Minibinder design against a Bacteroidota helix-turn-helix protein

A phenylalanine stands out at this site on a helix-turn-helix protein from Bacteroidota. It sits in a target helix just ahead of a glycine-containing loop, and the first and third helices of the 79-residue starting minibinder both rested against it. All structures and binding effects here were computed, not measured, and may be mistaken.

Target sequence: MENNHLNSPKVIVHKRQIKGTVFQVQMKRVFAAFYKQPKTMLMVSFETGILRANICRYVAEWEKENCIKVVRKGICLISKHRAGFYTTNPQLFPAIVKPSNTVKL

Starting binder: VSRRKASAAERRLVRRHIARNLAQFREQFSFYAPPGEVAAAMRELRREARILFTIPEVLRWDRYVAGILKRFEDRYPDQ

The predicted pose of the binder on its target:
């Protein structure tokens, strides 16, 4: 911590700007990966090298904005566990989606 | 949870994924935490990664990474 005290305010601001740019680049890459075809979050993590924890955060934010949807549940070929397959391509969005108590439509 | 031998291709896929995650972890957390704490976390993650050879074991890796991410965010919340 003592070394950080010697940093000028401009150095501190510059480091924060680099951090923000890294996350924006990650978000663009993740968005594009889900656009190409429906994928689980773990599949996107393997494809992009981006931390799955970060991907989970981006997906949660996009769900609030209705920019991403689960198109199906299925077995993730990587984990062998059941997981949601997400898309950011509006052409693939389900026609009618109710997140709770939705029944046969 | 089998310790079966992974094929060469599976080992390469796992190693590449882990290497990319380690590099990203170091880059991301260098803006949050002191260099000594990042280095200690990297040593822990590398030690754990040495015994991961199969894709199913990657879920264990994800849990270690997520736990350390939360620990750093709790300790350095000014982002």
């Amino acid at each position: 911590m003592e070394n950080n005290h010697l940093n000028s305010p401009k150095v501190i601001v510059h480091k924060r700007q680099i951090k923000g740019t890294v996350f924006q680049v990650q978000m663009k890459r993740v968005f594009a990966a889900f656009y190409k075809q429906p994928k689980t979050m773990l599949m996107v993590s393997f494809e992009t090298g981006i931390l799955r924890a970060n991907i989970c955060r981006y997906v949660a934010e996009w769900e609030k904005e209705n920019c991403i949807k689960v198109v199906r549940k299925g077995i993730c070929l990587i984990s062998k566990h059941r997981a949601g397959f997400y898309t950011t391509n509006p052409q693939l969005f389900p026609a009618i989606v109710k997140p709770s108590n939705t029944v046969k439509l | 949870v089998s310790r079966r031998k992974a094929s060469a291709a599976e080992r390469r896929l796992v190693r590449r994924h882990i290497a990319r995650n380690l590099a990203q972890f170091r880059e991301q957390f260098s803006f949050y935490a002191p260099p000594g704490e990042v280095a200690a976390a990297m040593r822990e993650l590398r030690r754990e990664a040495r015994i991961l050879f199969t894709i199913p074991e990657v879920l264990r890796w994800d849990r270690y990474v997520a736990g350390i991410l939360k620990r750093f965010e709790d300790r350095y919340p000014d982002q």

That phenylalanine is the target's Phe46, and the loop runs through Gly49, Ile50 and Leu51. Each round made swaps in the binder and compared the result with the baseline, the best design up to then.

Round 1. S2A+I51P+F53L changed binder residues with no steady hold on the target, Ile51 in helix 2 and the others in loops. The variant ranked far lower and could not be docked with confidence. Lost contacts do not explain this. Proline lacks the backbone NH that a helix needs, so the binder's own fold may have suffered.

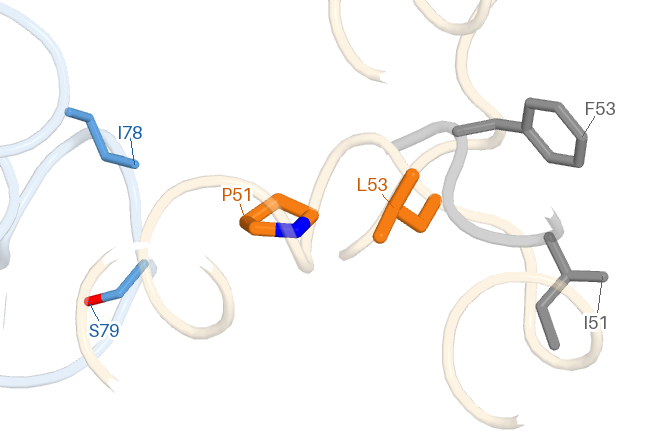
I51P and F53L, overlaid on the earlier pose near target Ile78 and Ser79, with old side chains gray, new ones orange and target residues blue. Throughout, dashed lines are the polar contacts of just the one model drawn; the discussion ignores those that don't recur across predictions.

Round 2. F31E+I55A+E73Q replaced Phe31 in helix 1, which lay against target Lys19, and two residues of helix 3: Ile55, touching target Phe46 and Ile78, and Glu73, salt-bridged to target Arg57. The predicted effect was strongly negative, and no reliable pose emerged. Alanine offers less hydrophobic surface and glutamine carries no charge, so helix 3 may have lost its grip at both ends.

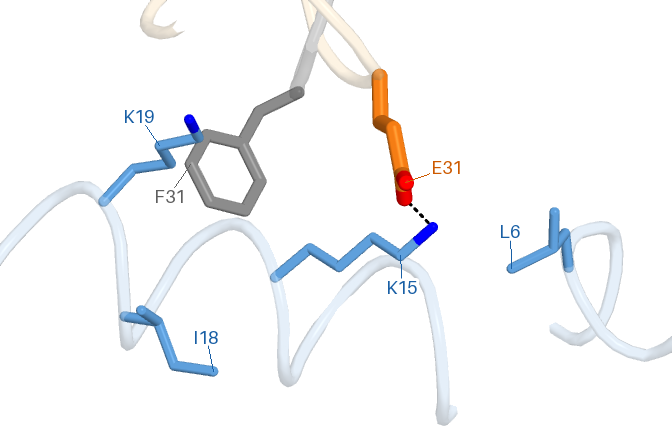
F31E beside target Lys15, Ile18 and Lys19.

Round 3. R20H+L59Y+D62E included Arg20 in helix 1, which hydrogen-bonded to the target backbone at Phe46, Glu47 and Thr48, close to the like charge of target Arg29. In helix 3, Leu59 touched target Leu42 and Ser79, while Asp62 grazed target Leu42 and Arg52. Together the swaps were predicted to weaken binding. His20 merely rested on target Gly49, Tyr59 kept only Leu42, and Glu62 bonded to target Ser45 and the Arg52 backbone. Those new bonds apparently did not make up for losing arginine's, which probably reach the carbonyls exposed where the target helix ends.

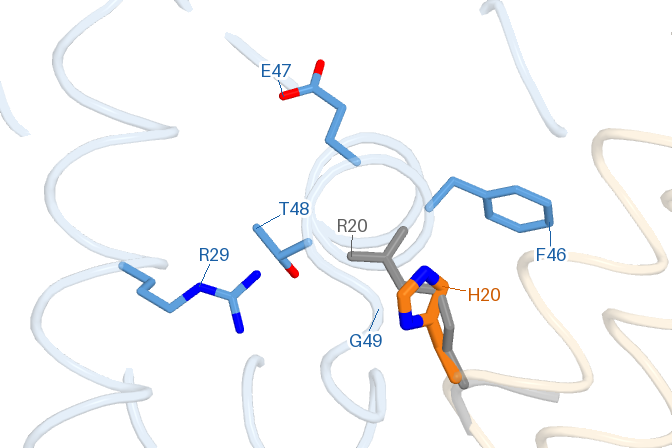
R20H with target Arg29 and the stretch from Phe46 to Gly49.

Round 4. R20I+Y32L+Q79L exchanged the backbone-binding Arg20, Tyr32 from beside target Lys19, and the terminal Gln79, which had no lasting contact. This design ranked much lower, with no dependable placement on the target. Isoleucine's side chain cannot donate hydrogen bonds, a plausible cause, although the lost tyrosine may also have mattered.

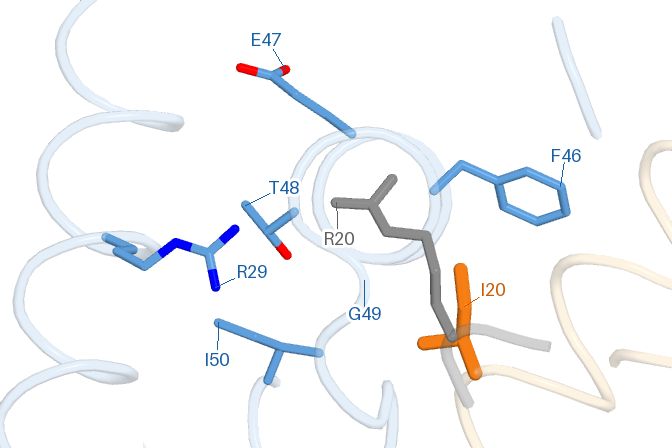
R20I near target Arg29, Phe46, Glu47 and Thr48.

Round 5. Q28L+F31Y+E73F altered Gln28 in helix 1, which touched target Phe23 and hydrogen-bonded to target Asn54, along with Phe31 at target Lys19 and Glu73 at target Arg57. The set was predicted to be harmful. Leu28, Phe73 and the unchanged Tyr32 gathered on target Phe23, Phe73 also lay against Arg57, and Tyr31 shifted to target Ile18 and Val22. The added packing seemingly could not repay the loss of both the hydrogen bond and the salt bridge.

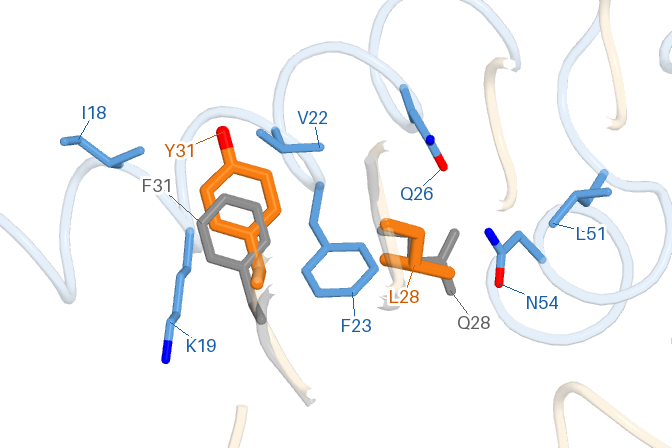
F31Y and Q28L among target Ile18, Lys19, Val22, Phe23 and Asn54.

Round 6. R20N+Q24A+L69F changed Arg20 and its helical neighbor Gln24, which lay on target Ile50 and Leu51 and bonded to the Leu51 backbone. Leu69 in helix 3 had only brushed target Asn54 and Arg57. Predicted binding weakened sharply, and the pose became uncertain. Shortening both polar side chains probably left helix 1 with little to fasten it to the target backbone.

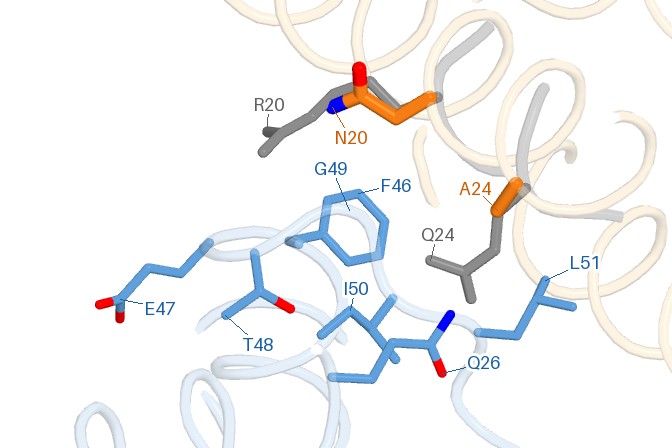
R20N and Q24A along the target from Phe46 to Leu51.

Round 7. I55S+L69P+Y76N fell entirely in helix 3, where Ile55 met target Phe46 and Ile78, Leu69 made glancing contact, and Tyr76 made none that persisted. The swaps were predicted to be very harmful, leaving no trustworthy complex. Serine is a poor partner for a hydrophobic patch, and a mid-helix proline could have bent the helix, so either might be responsible.

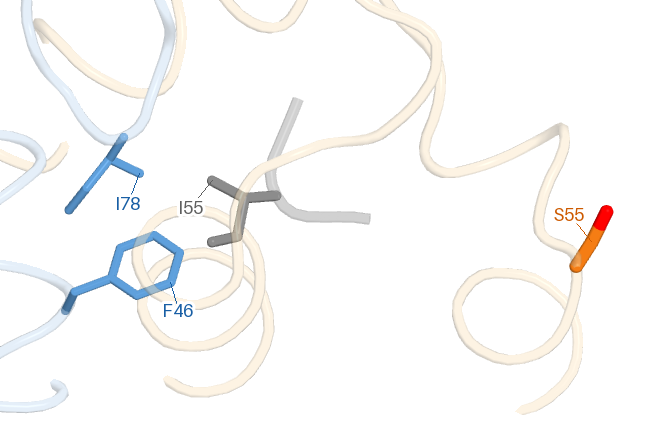
I55S, overlaid on the earlier pose, with target Phe46 and Ile78.

Round 8. R20Y+Y32D+E73D replaced the binder's partners for the target's Phe46 to Thr48 backbone, Lys19 and Arg57, respectively. The result ranked far below the baseline and had no convincing pose. Tyrosine cannot reproduce arginine's fan of hydrogen-bond donors. Aspartate kept the charge at position 73, but may have been too short to reach the target's Arg57.

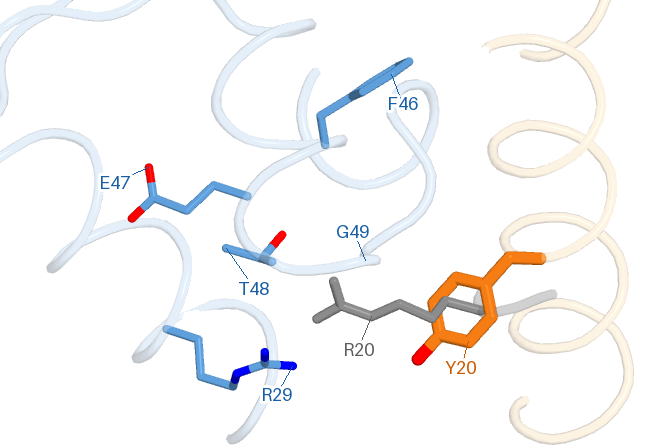
R20Y facing target Arg29 and Phe46 through Gly49.

Round 9. N21L+Q24N+F31E lay along helix 1. Asn21 had bonded to the target's Gly49 backbone and touched Leu51, Gln24 had engaged target Ile50 and Leu51, and Phe31 had rested on target Lys19. The variant ranked higher and became the baseline. Leu21 kept the Leu51 contact, Asn24 bonded to the target backbone at Thr48 and Gly49, and Glu31 and Gln28 met target Val22. Binder Arg20 lost its Thr48 bond, and Leu59 its Ser79 contact. The likely gain was a better division of labor, with leucine on leucine and the backbone bonding passed to position 24. F31E evidently was tolerable, despite its part in round 2.

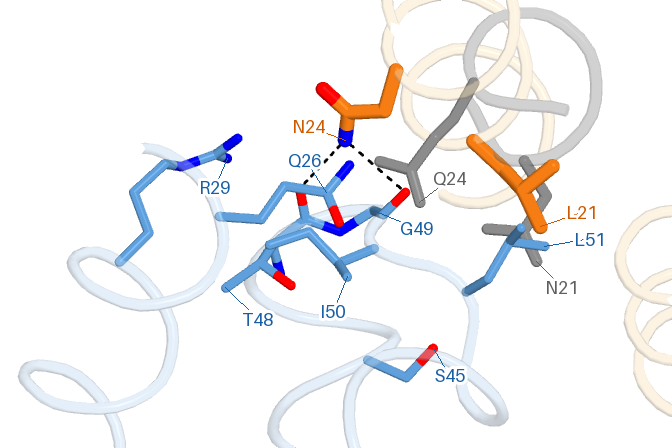
Q24N and N21L at target Thr48, Gly49, Ile50 and Leu51.

Round 10. L21N+Q28E+P56D restored asparagine where Leu21 touched target Leu51, and put acids in place of Gln28, against target Val22, and Pro56, without steady contact in helix 3. The predicted effect was negative. Asn21 regained its Gly49 bond, Glu28 touched target Phe23 and bonded to Asn54, and Asp56 bonded to target His81. The Thr48 bond passed from binder Asn24 back to Arg20. The extra hydrogen bonds perhaps failed to offset the cost of polar groups against hydrophobic Leu51 and Phe23.

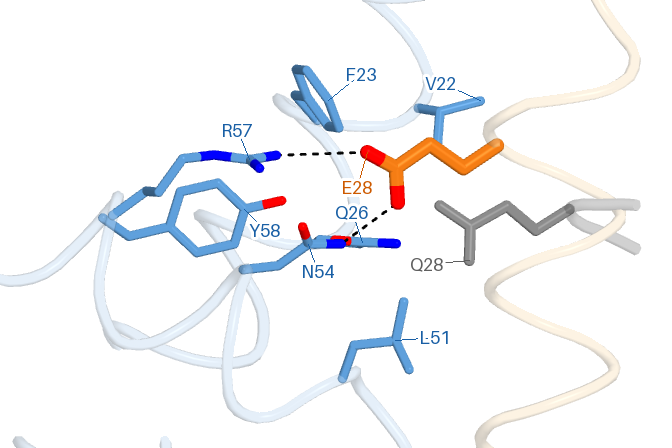
Q28E with target Val22, Phe23, Asn54 and Arg57.

Round 11. R20F+D62I+V65I changed Arg20, still bonded to the target backbone at Phe46 and Glu47, and two helix 3 residues: Asp62, skimming target Ser45, Leu51 and Arg52, and Val65, on target Leu51. Binding was predicted to weaken greatly. Phe20 only leaned on target Gly49, Ile62 hardly reached the target, and Ile65 stayed on Leu51. The vanished backbone bonds were again the likeliest explanation.

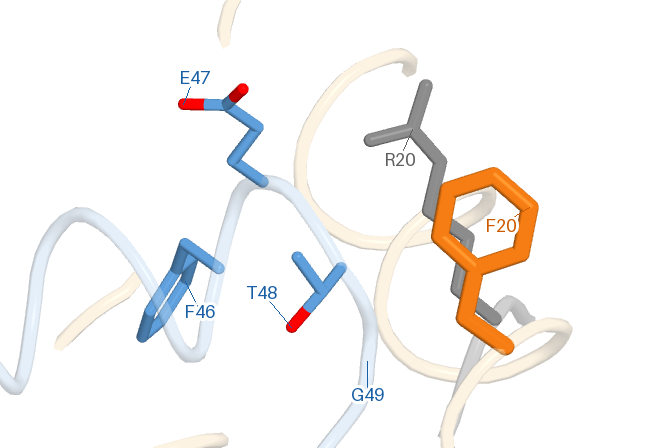
R20F beside target Phe46, Glu47, Thr48 and Gly49.

Round 12. F25Y+S30A+Y76M involved Phe25 and Ser30 in helix 1 and Tyr76 in helix 3, none in steady contact with the target. The combination was predicted to be helpful and was carried forward. The new side chains made no steady contact either, so the interface offered no explanation. Alanine favors helices more than serine does, which may have helped.

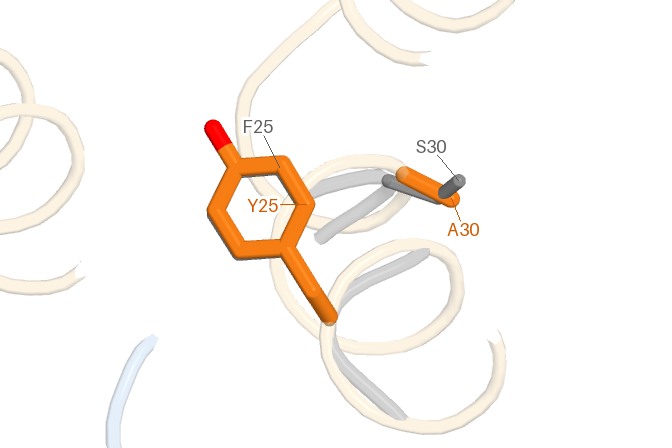
F25Y and S30A, with the old binder overlaid on the new pose and no target residue near enough to draw.

Round 13. N24Q+Q28L+P77K lengthened Asn24, bonded to the target backbone at Thr48 and Gly49, and replaced Gln28, which in this baseline touched target Val22 and bonded to target Gln26 and Asn54. Pro77 in helix 3 had no regular partner. These swaps were predicted to strengthen binding and gave the next baseline. Gln24 kept both backbone bonds and added target Gln26 and Arg29, Leu28 covered target Val22 and Phe23, and Lys77 stayed free. Binder Tyr25 now bonded to Asn54 and Leu69 reached Phe23, while His17 and Leu21 shed some contacts. Q28L may have fared better than in round 5 because Tyr25 could take over Asn54 and Glu73 was still present.

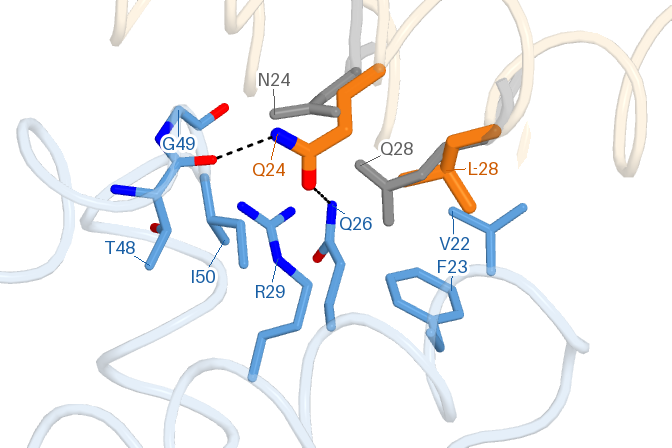
N24Q and Q28L with target Val22, Phe23, Gln26, Arg29, Thr48 and Gly49.

Round 14. H17M+L21I+I55N changed His17 in helix 1 and Ile55, both on target Phe46, with Ile55 also on Ile78, plus Leu21 on target Leu51. The design dropped far down the ranking, and its binding mode was unresolved. A polar replacement for Ile55 plausibly spoiled the hydrophobic patch, though both sides of Phe46 were disturbed at once.

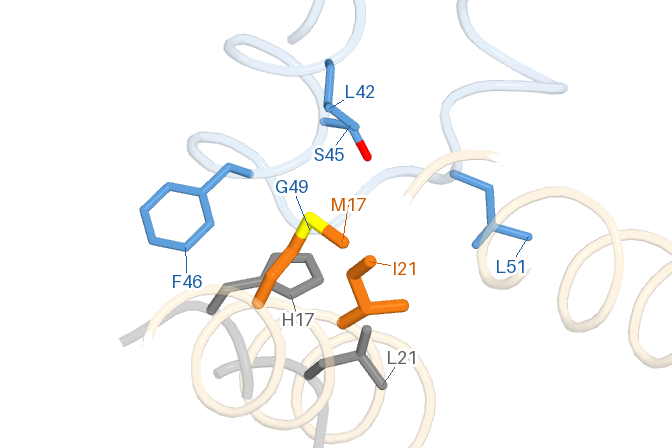
L21I and H17M near target Ser45, Phe46, Gly49 and Leu51.

Round 15. Y25F+E27L+D62F removed the hydroxyl of Tyr25, which by now bonded to target Gln26, Asn54 and the Leu51 backbone and lay against Ile50 and Leu51. Glu27 in helix 1 had touched target Val22, and Asp62 target Leu51. The predicted effect was large and negative. Phe25 and Leu27 scarcely met the target, and Phe62 moved to target Phe46. Binder His17 gained a bond to the Phe46 backbone, but Gln24 lost its bond to Gly49. The hydroxyl had probably held the ring in place in this pose.

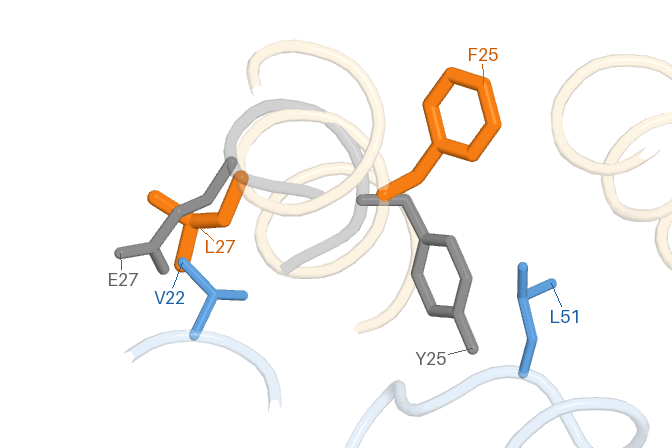
Y25F and E27L near target Val22 and Leu51, with the old binder overlaid on the new pose.

Round 16. L21F+Y25N+E73M replaced Leu21 on target Leu51, Tyr25 with its network around target Gln26, Leu51 and Asn54, and Glu73, which touched target Phe23 and paired with Arg57. The variant ranked much lower. Phe21 stayed on Leu51 and Met73 on Phe23, but the salt bridge was gone. Asn25 touched Leu51 and bonded to the target's Gly49 backbone, apparently too short to reach Asn54. Despite some new packing elsewhere, binder Gln24 also lost its Gln26 and Gly49 bonds, so an unraveled polar network was the probable cause.

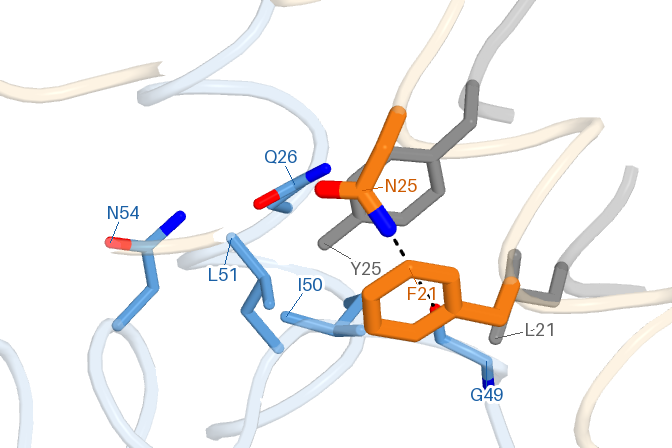
Y25N and L21F with target Gln26, Gly49, Ile50, Leu51 and Asn54.

The best design came from round 13 and carried N21L+F25Y+Q28L+S30A+F31E+Y76M+P77K, with position 24 back at glutamine. It ranked far higher than the start, and its interface was predicted with confidence.

Final binder: VSRRKASAAERRLVRRHIARLLAQYRELFAEYAPPGEVAAAMRELRREARILFTIPEVLRWDRYVAGILKRFEDRMKDQ

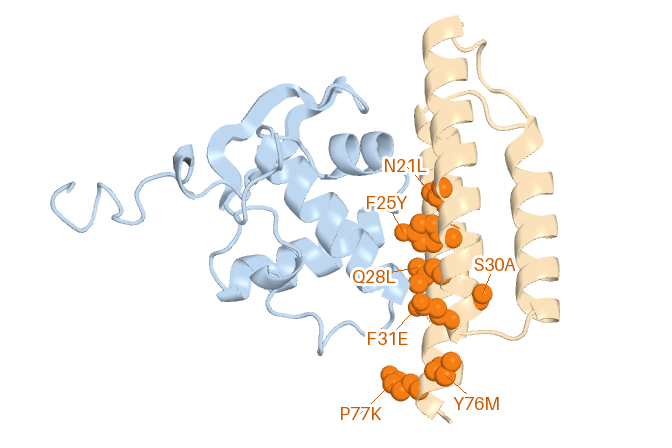
The whole final complex, with the target pale blue, the binder pale orange and side chains that differ from the start as orange spheres.

Because swaps always came in groups, the preference at any single position remains an inference. The predictions favor nonpolar cover for three parts of the target. Phe46 was held by binder Ile55, Val58 and Leu59 together with His17, Leu51 by binder Leu21 and Val65, and the Val22 and Phe23 patch by binder Leu28, with Tyr32 and Leu69 also on Phe23.

Around those patches, the predictions favor long polar side chains on the binder: Arg20 for the target backbone near Glu47, Gln24 for the Thr48 and Gly49 backbone plus Gln26 and Arg29, Tyr25 for Gln26, Asn54 and the Leu51 backbone, and Glu73 for Arg57. Every variant that replaced Arg20, Ile55 or Glu73 ranked lower, as did both that replaced Tyr25. The predictions argue against small or polar residues at binder position 55, new prolines within its helices, and trading these hydrogen bonds or the salt bridge for hydrophobic bulk.